The target is a YgiT-type zinc finger protein.

Target sequence: MGRGFVEEEIMRCLICKRGSTEPGTTTVTLERDGLIMVIKGVPAQVCENCAEAYVDEKVASELLTSAEAAAKSGAKVEIREYVTA

Starting nanobody, numbered sequentially along the chain: QVQLVESGGGLVQAGGSLRLSCAASGFTSLNSATAWFRRAPGKEREFVAAIRLLSGSTYYTDSVKGRFTISRDHAKNTVSLQMNSLRPEDTAVYYCARSLEGGDYDLEEEYVYWGQGTRVTVSA

Predicted starting complex, target first:
Amino acid sequence: MGRGFVEEEIMRCLICKRGSTEPGTTTVTLERDGLIMVIKGVPAQVCENCAEAYVDEKVASELLTSAEAAAKSGAKVEIREYVTA
Amino acid sequence: QVQLVESGGGLVQAGGSLRLSCAASGFTSLNSATAWFRRAPGKEREFVAAIRLLSGSTYYTDSVKGRFTISRDHAKNTVSLQMNSLRPEDTAVYYCARSLEGGDYDLEEEYVYWGQGTRVTVSA
């Protein structure tokens, strides 16, 4: 059993209402207090039609926590790869 | 498919405080916002406050500015509404809602997922 990856589930895209999502990755850009953080390889369900990415709430929380910590440490620009557990 | 569960409602005297919480689970759009709406007896549901997921930007209706604070607790994966200096006119059922994308944050139609509501009663 893998940990930390997005569970494989096909769902109807709620944005375009025409495609289904597939397991994939997305790049997330966050801004906090002068920090710009780009996180590559974030696990997501990605719509085959419009490319909208849906991220598990726990993963989203991890990204936000990381961005706040980096901003507090004084970082201004960071580019990271998402680390799966 | 986001699921939302509100808690923290109750009875409080005017001038008092309450903290509402909204716990979320499931898959979310990164451009989403979480908002609180309220429905007072005999009135239509109205926007109270919102917070965008990625930017953390917050928005408030004029009547609650300076009294209510919306925030997100990343460790608990909850969005909270701290309500201070409560008035009888704040009496309502408060609903947590989640949008799918970054449309107009105060427009009810942009919100697809809704909680069950939690009742707040402010006595004179």

Every structure and binding outcome here is a computed prediction rather than a measurement.

## Mutant 1: L54V

The binder's L54, in CDR2, rests against target L30 and makes a backbone hydrogen bond to target R32. Shortening it to valine leaves predicted binding about the same, so the starting design remains the running best. V54 keeps both contacts, suggesting that neither needs leucine's extra length.

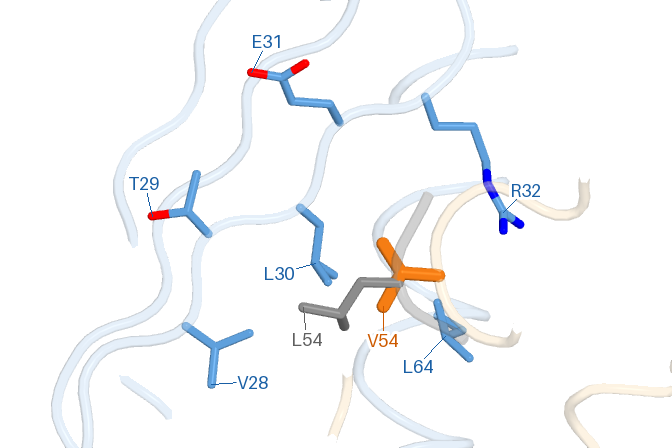
L54V near target L30 and R32, with the old side chain gray, the new one orange and target residues blue. In every panel, a dashed line is a polar contact in that particular model; the description keeps to bonds found in a majority of the models.

## Mutant 2: E101D

E101 in CDR3 lies against target I15. With aspartate here, the mutant ties with the running best in silico and is set aside. The shorter acid still reaches I15, which probably explains the tie.

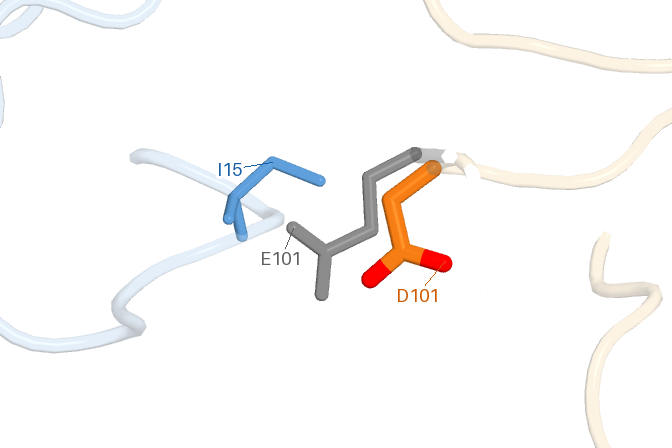
E101D beside target I15.

## Mutant 3: L54F

An aromatic ring replaces the leucine next to target L30 and R32. The modelled interface is no better or worse. F54 additionally touches target V28, A60 and L64, while binder S29 loses its hydrogen bond to target E52. The gain and loss may cancel.

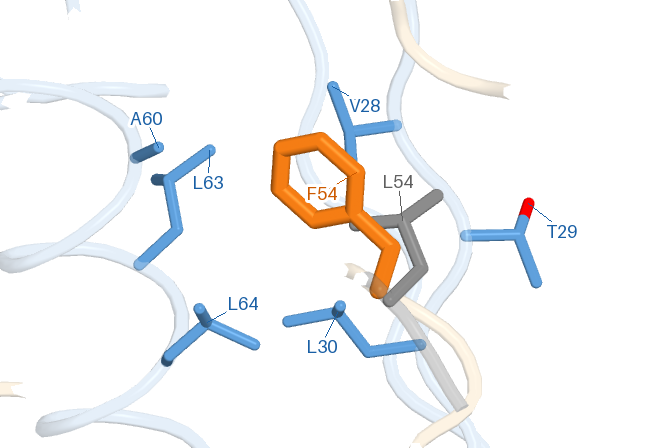
L54F among target V28, L30, A60 and L64.

## Mutant 4: T28I, L54E, Y113I

T28 in CDR1 pairs backbones with target V55 and touches target E57. Binder L54 contacts target L30 and R32, and Y113 in CDR3 meets target L14. Replacing all three makes little difference in silico.

I28 preserves the threonine's contacts, and E54 adds a backbone bond to target E31. However, I113 loses steady contact, and binder L30 leaves target V55. Backbone bonds need no particular side chain, which may explain some of this tolerance.

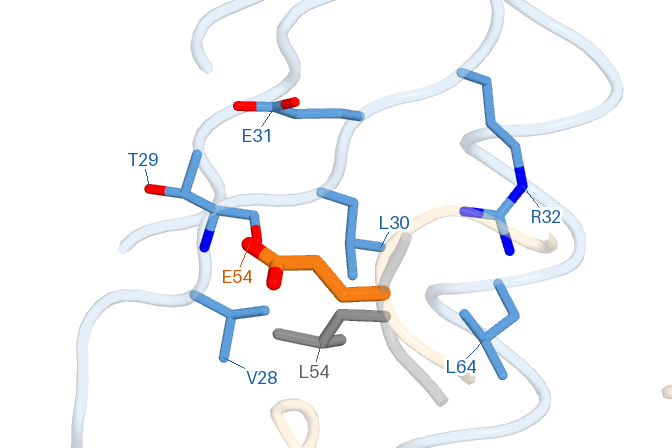
L54E beside target L30, E31 and R32.

## Mutant 5: G56L

G56 in CDR2 only grazes target R32. Leucine here is predicted to improve binding, and this mutant becomes the running best. L56 now leans on R32, plausibly because the hydrocarbon stem of an arginine offers packing surface despite its charged tip.

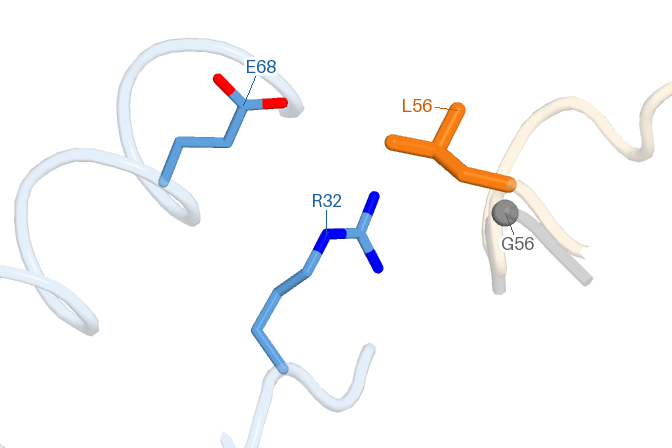
G56L with target R32 and E68.

## Mutant 6: S29R, S55D, L56G

Binder S29 hydrogen-bonds to target E52, while binder S55 brushes target R32 and binder L56 rests on it. The triple mutant performs about like the running best in silico and is not kept.

R29 forms a salt bridge with E52, lies against target Y54 and bonds to the backbone of target A53. D55 gains a backbone bond to R32, but G56 gives up the packing there. The new contacts may offset the removal of a useful leucine.

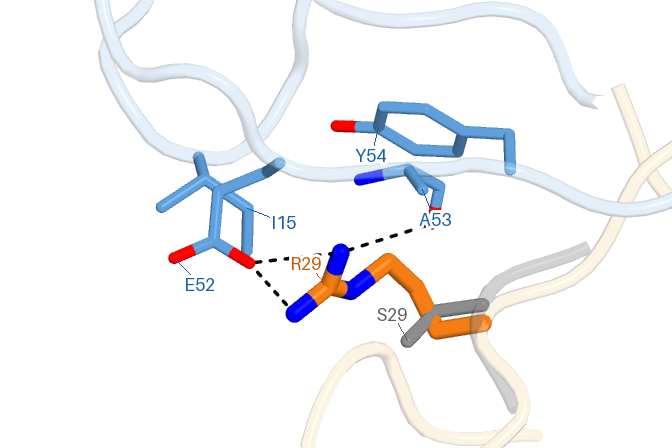
S29R near target E52, A53 and Y54.

## Mutant 7: F27K, L53W, L56Q

F27 in CDR1 nestles against target Q45, Y54, V55 and D56, while the CDR2 leucines L53 and L56 meet target L64 and R32, respectively. The modelled interface deteriorates with these mutations.

K27 loses Y54 and D56, and Q56 hardly reaches R32, although W53 adds target A60 and L63. Lost packing at binder positions 27 and 56 is a reasonable suspect, but no single mutation can be blamed.

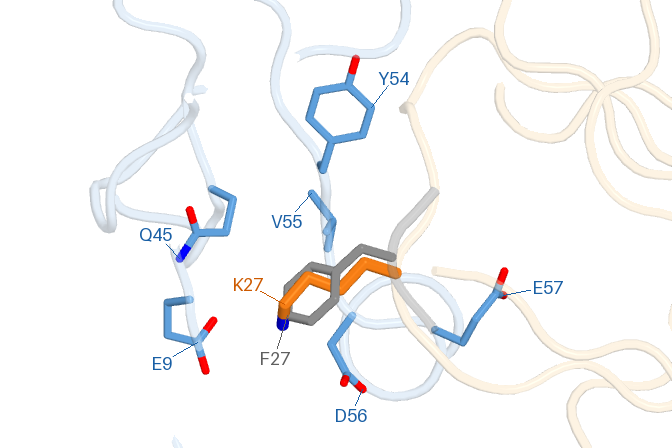
F27K among target Q45, Y54, V55 and D56.

## Mutant 8: L53R

Binder L53, which touches L64 on the target's helix, becomes arginine. This is predicted to impair binding severely. No reliable bound arrangement emerges, so there are no new contacts to interpret. In this sequence background, a long, charged side chain may be hard to accommodate.

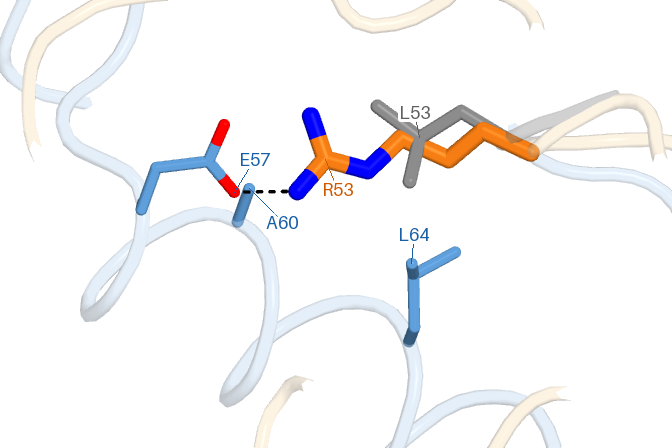
L53R with target E57, A60 and L64.

## Mutant 9: L54M, L56G, L100H

In the running best, L54 makes a backbone bond to target R32, L56 lies against that arginine, and L100 in CDR3 contacts target L14. The combination underperforms in silico.

M54 picks up target L30 and L64, and H100 adds target I15, but G56 again surrenders the R32 packing. That loss would fit mutant 5, though a more polar residue at binder position 100 could also contribute.

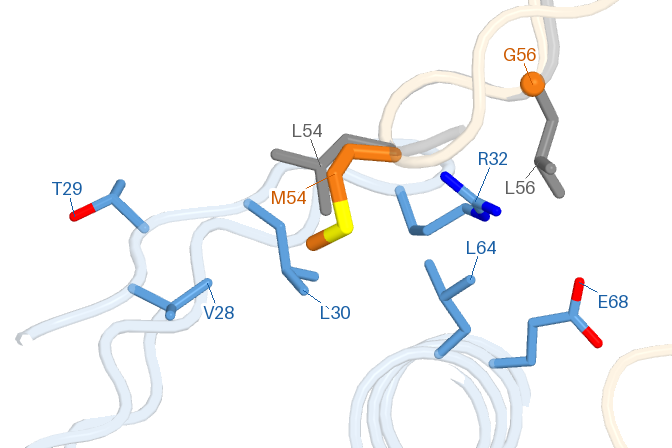
L54M and L56G near target L30, R32 and L64.

## Mutant 10: S29R, L30M, L54I

Binder S29 bonds to target E52, binder L30 sits against target V28 and V55, and binder L54 has its backbone bond to target R32. The modelled interface improves, and all three mutations join G56L in the running best.

R29 again makes the E52 salt bridge and engages target A53 and Y54. M30 extends to target A60 while keeping both valines, and I54 contacts target L30. Charge pairing and fuller hydrophobic packing may both help, but their shares cannot be separated.

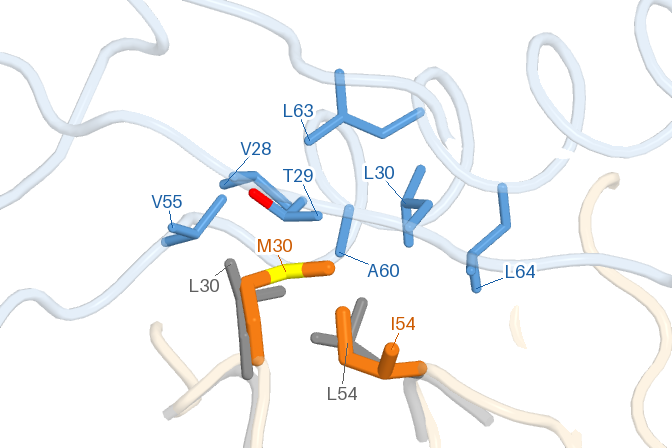
L54I and L30M among target V28, L30, V55 and A60.

## Mutant 11: L100D

Binder L100 now covers target L14 and I15. With aspartate in its place, the modelled interface deteriorates sharply. D100 retains only L14, and binder R29 loses its bond to target A53. The likely cost is stripping water from a carboxylate beside hydrophobic side chains that offer nothing in return.

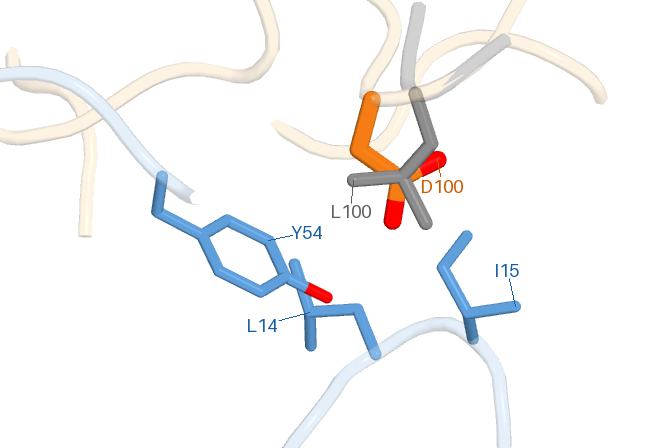
L100D beside target L14, I15 and Y54.

## Mutant 12: G26N, T28N, I54M

Binder G26 and T28 pair with the backbones of target E57 and V55, respectively, and binder I54 contacts target L30 and R32. The mutant underperforms by a wide margin in silico, and its placement on the target is too uncertain to read contacts from. Position 54 has tolerated several side chains, so suspicion falls on the CDR1 mutations, though neither is isolated.

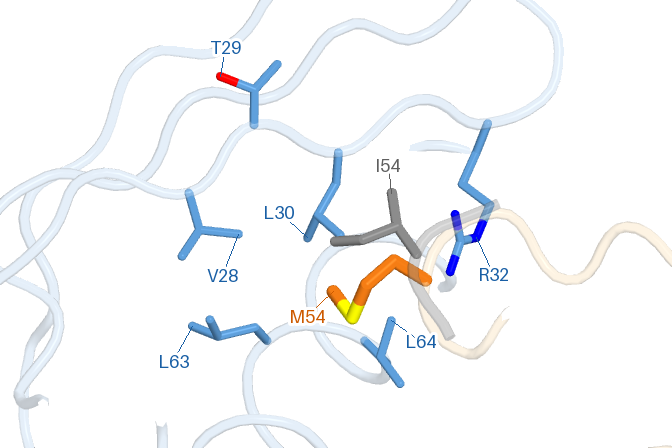
I54M near target L30 and R32, with the mutant superimposed on the earlier design's pose.

## Mutant 13: S55D

Binder S55 makes only glancing contact with target R32. Aspartate has no clear effect on predicted binding, so serine stays. D55 touches target E31, bringing two negative charges together, while binder I54 gains a backbone bond to E31 but leaves target L30. These shifts may balance out.

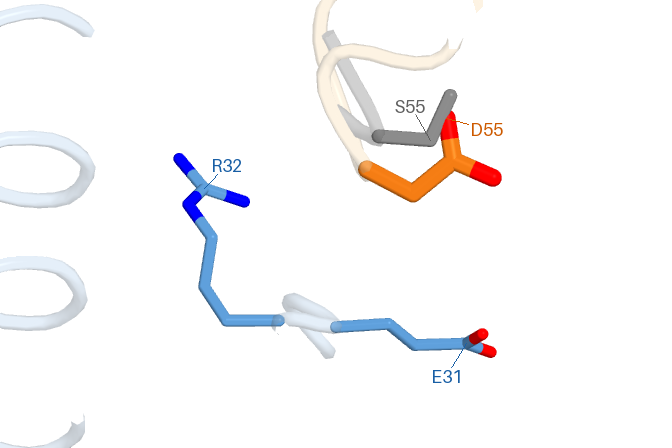
S55D next to target E31 and R32.

## Mutant 14: R29L, S55E, E101W

Binder R29 engages target E52, A53 and Y54, binder S55 skims target R32, and binder E101 rests on target I15. Together, the mutations are predicted to impair binding.

L29 touches I15 and Y54 but forfeits the salt bridge and hydrogen bond, while E55 and W101 scarcely meet the target. Losing the arginine's polar contacts is a plausible cause, though the other mutations may share the blame.

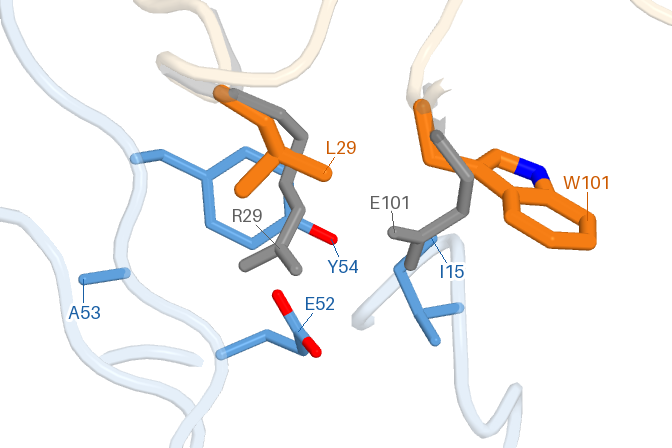
R29L and E101W with target I15, E52 and Y54.

## Mutant 15: L53R

Binder L53 still contacts target L64, and arginine now replaces it in a design carrying S29R, L30M and L54I. The mutant outperforms the running best in silico and takes its place.

R53 keeps the L64 contact and forms a salt bridge with target E57, to which binder T28 also gains a hydrogen bond. The same mutation fares very badly in mutant 8, so its effect depends on the three intervening changes. Perhaps they seat the loops so that the arginine can reach its acidic partner.

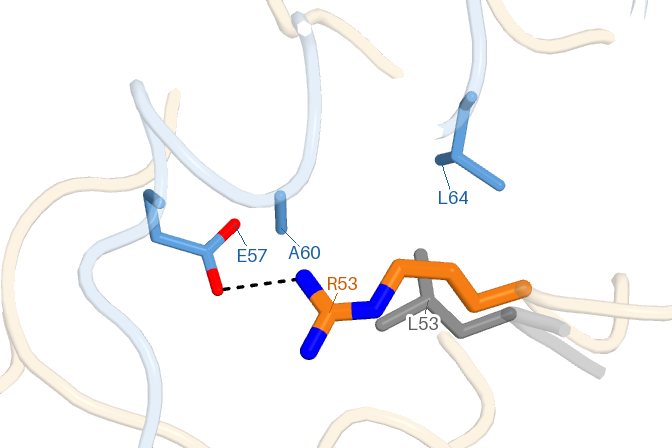
L53R alongside target E57, A60 and L64.

## Mutant 16: Y113F

Binder Y113 lies against target L14, and phenylalanine removes only its hydroxyl. The modelled interface deteriorates. F113 still touches L14, and although binder R29 loses target I15, the contacts do not clearly explain the result.

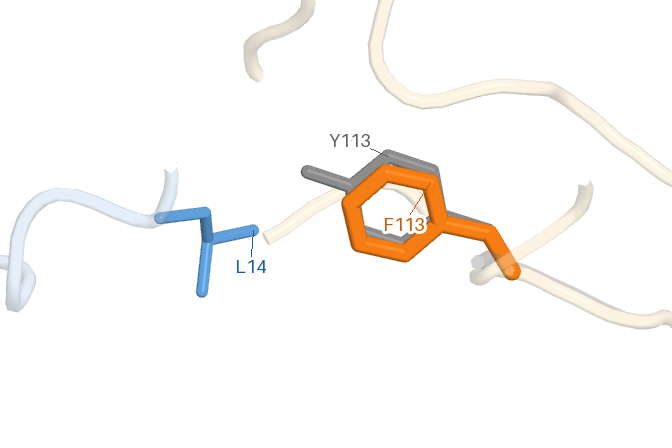
Y113F beside target L14.

## Mutant 17: G26L

Binder G26 meets target E57 through a hydrogen bond between backbones. Leucine here is predicted to impair binding greatly. That bond survives and some contacts appear elsewhere, but binder T28 and R29 lose their hydrogen bonds to target E57 and A53, respectively. Glycine may permit a CDR1 backbone shape that other residues adopt poorly.

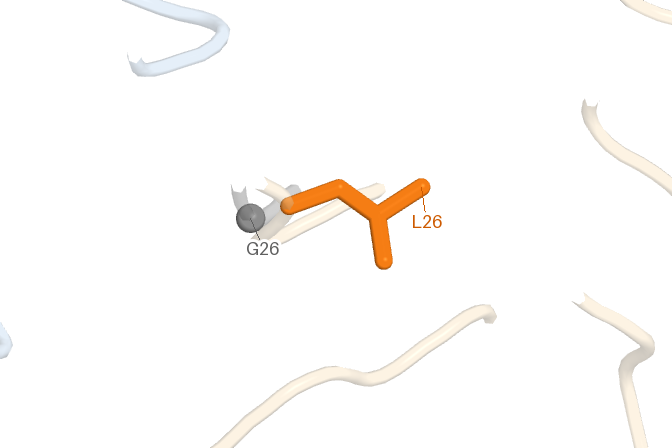
G26L, with no target residue close enough to be drawn.

## Mutant 18: G26I, T28L, R29I

Binder G26 and T28 hydrogen-bond with target E57 and V55, while binder R29 holds target E52, A53 and Y54. With all three made hydrophobic, the mutant underperforms heavily in silico. No dependable pose is found. Removing the glycine and two polar side chains may disrupt both the loop's shape and its bonding.

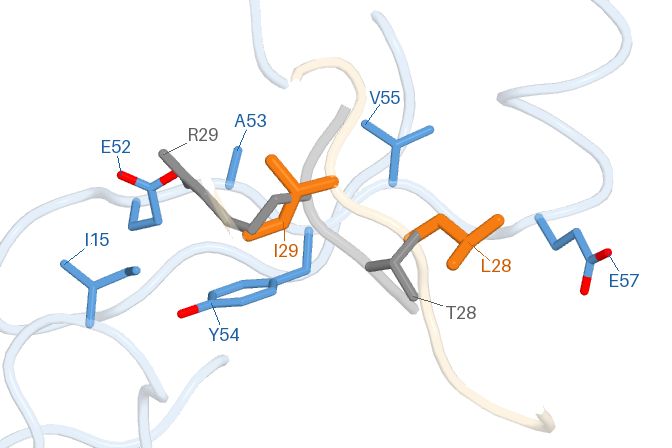
R29I and T28L near target E52, Y54, V55 and E57.

## What the predictions favor

The best design overall is mutant 15, which carries S29R, L30M, L53R, L54I and G56L. It far outperforms the starting nanobody in silico, and its interface is predicted with confidence.

Final sequence: QVQLVESGGGLVQAGGSLRLSCAASGFTRMNSATAWFRRAPGKEREFVAAIRRISLSTYYTDSVKGRFTISRDHAKNTVSLQMNSLRPEDTAVYYCARSLEGGDYDLEEEYVYWGQGTRVTVSA

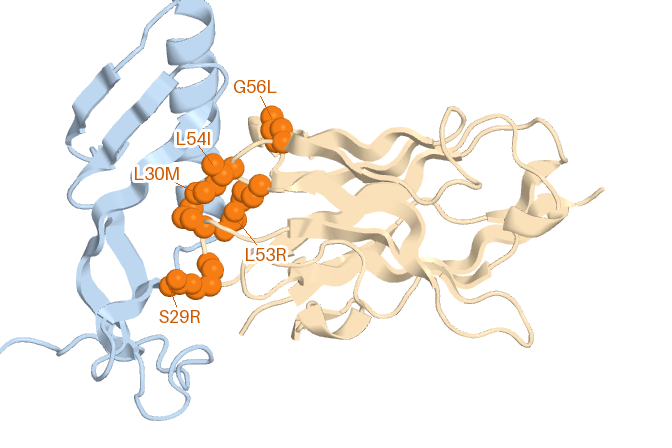
The final complex, with the target pale blue, the binder pale orange and side chains that differ from the start as orange spheres.

In CDR1, the predictions favor glycine at 26 and backbone pairing from positions 26 and 28 to target E57 and V55. The best design keeps aromatic F27 against target Y54 and its neighbors. It also has arginine at 29 for target E52 and methionine at 30 for target V28, V55 and A60, although these two are supported only in combination with other mutations.

In CDR2, the predictions favor leucine at 56 against target R32, and arginine at 53 for target E57 once R29, M30 and I54 are present. Position 54 accepts varied side chains, and an acid at 55 brings no predicted gain alone. In CDR3, R98 pairs with target E57, while hydrophobic L100 and the tyrosine at 113 cover the target's L14 and I15 patch.

The modelled results argue against a bulky residue at binder position 26, an acid at 100, removing the hydroxyl at 113, and assuming that arginine at 53 will suit every background.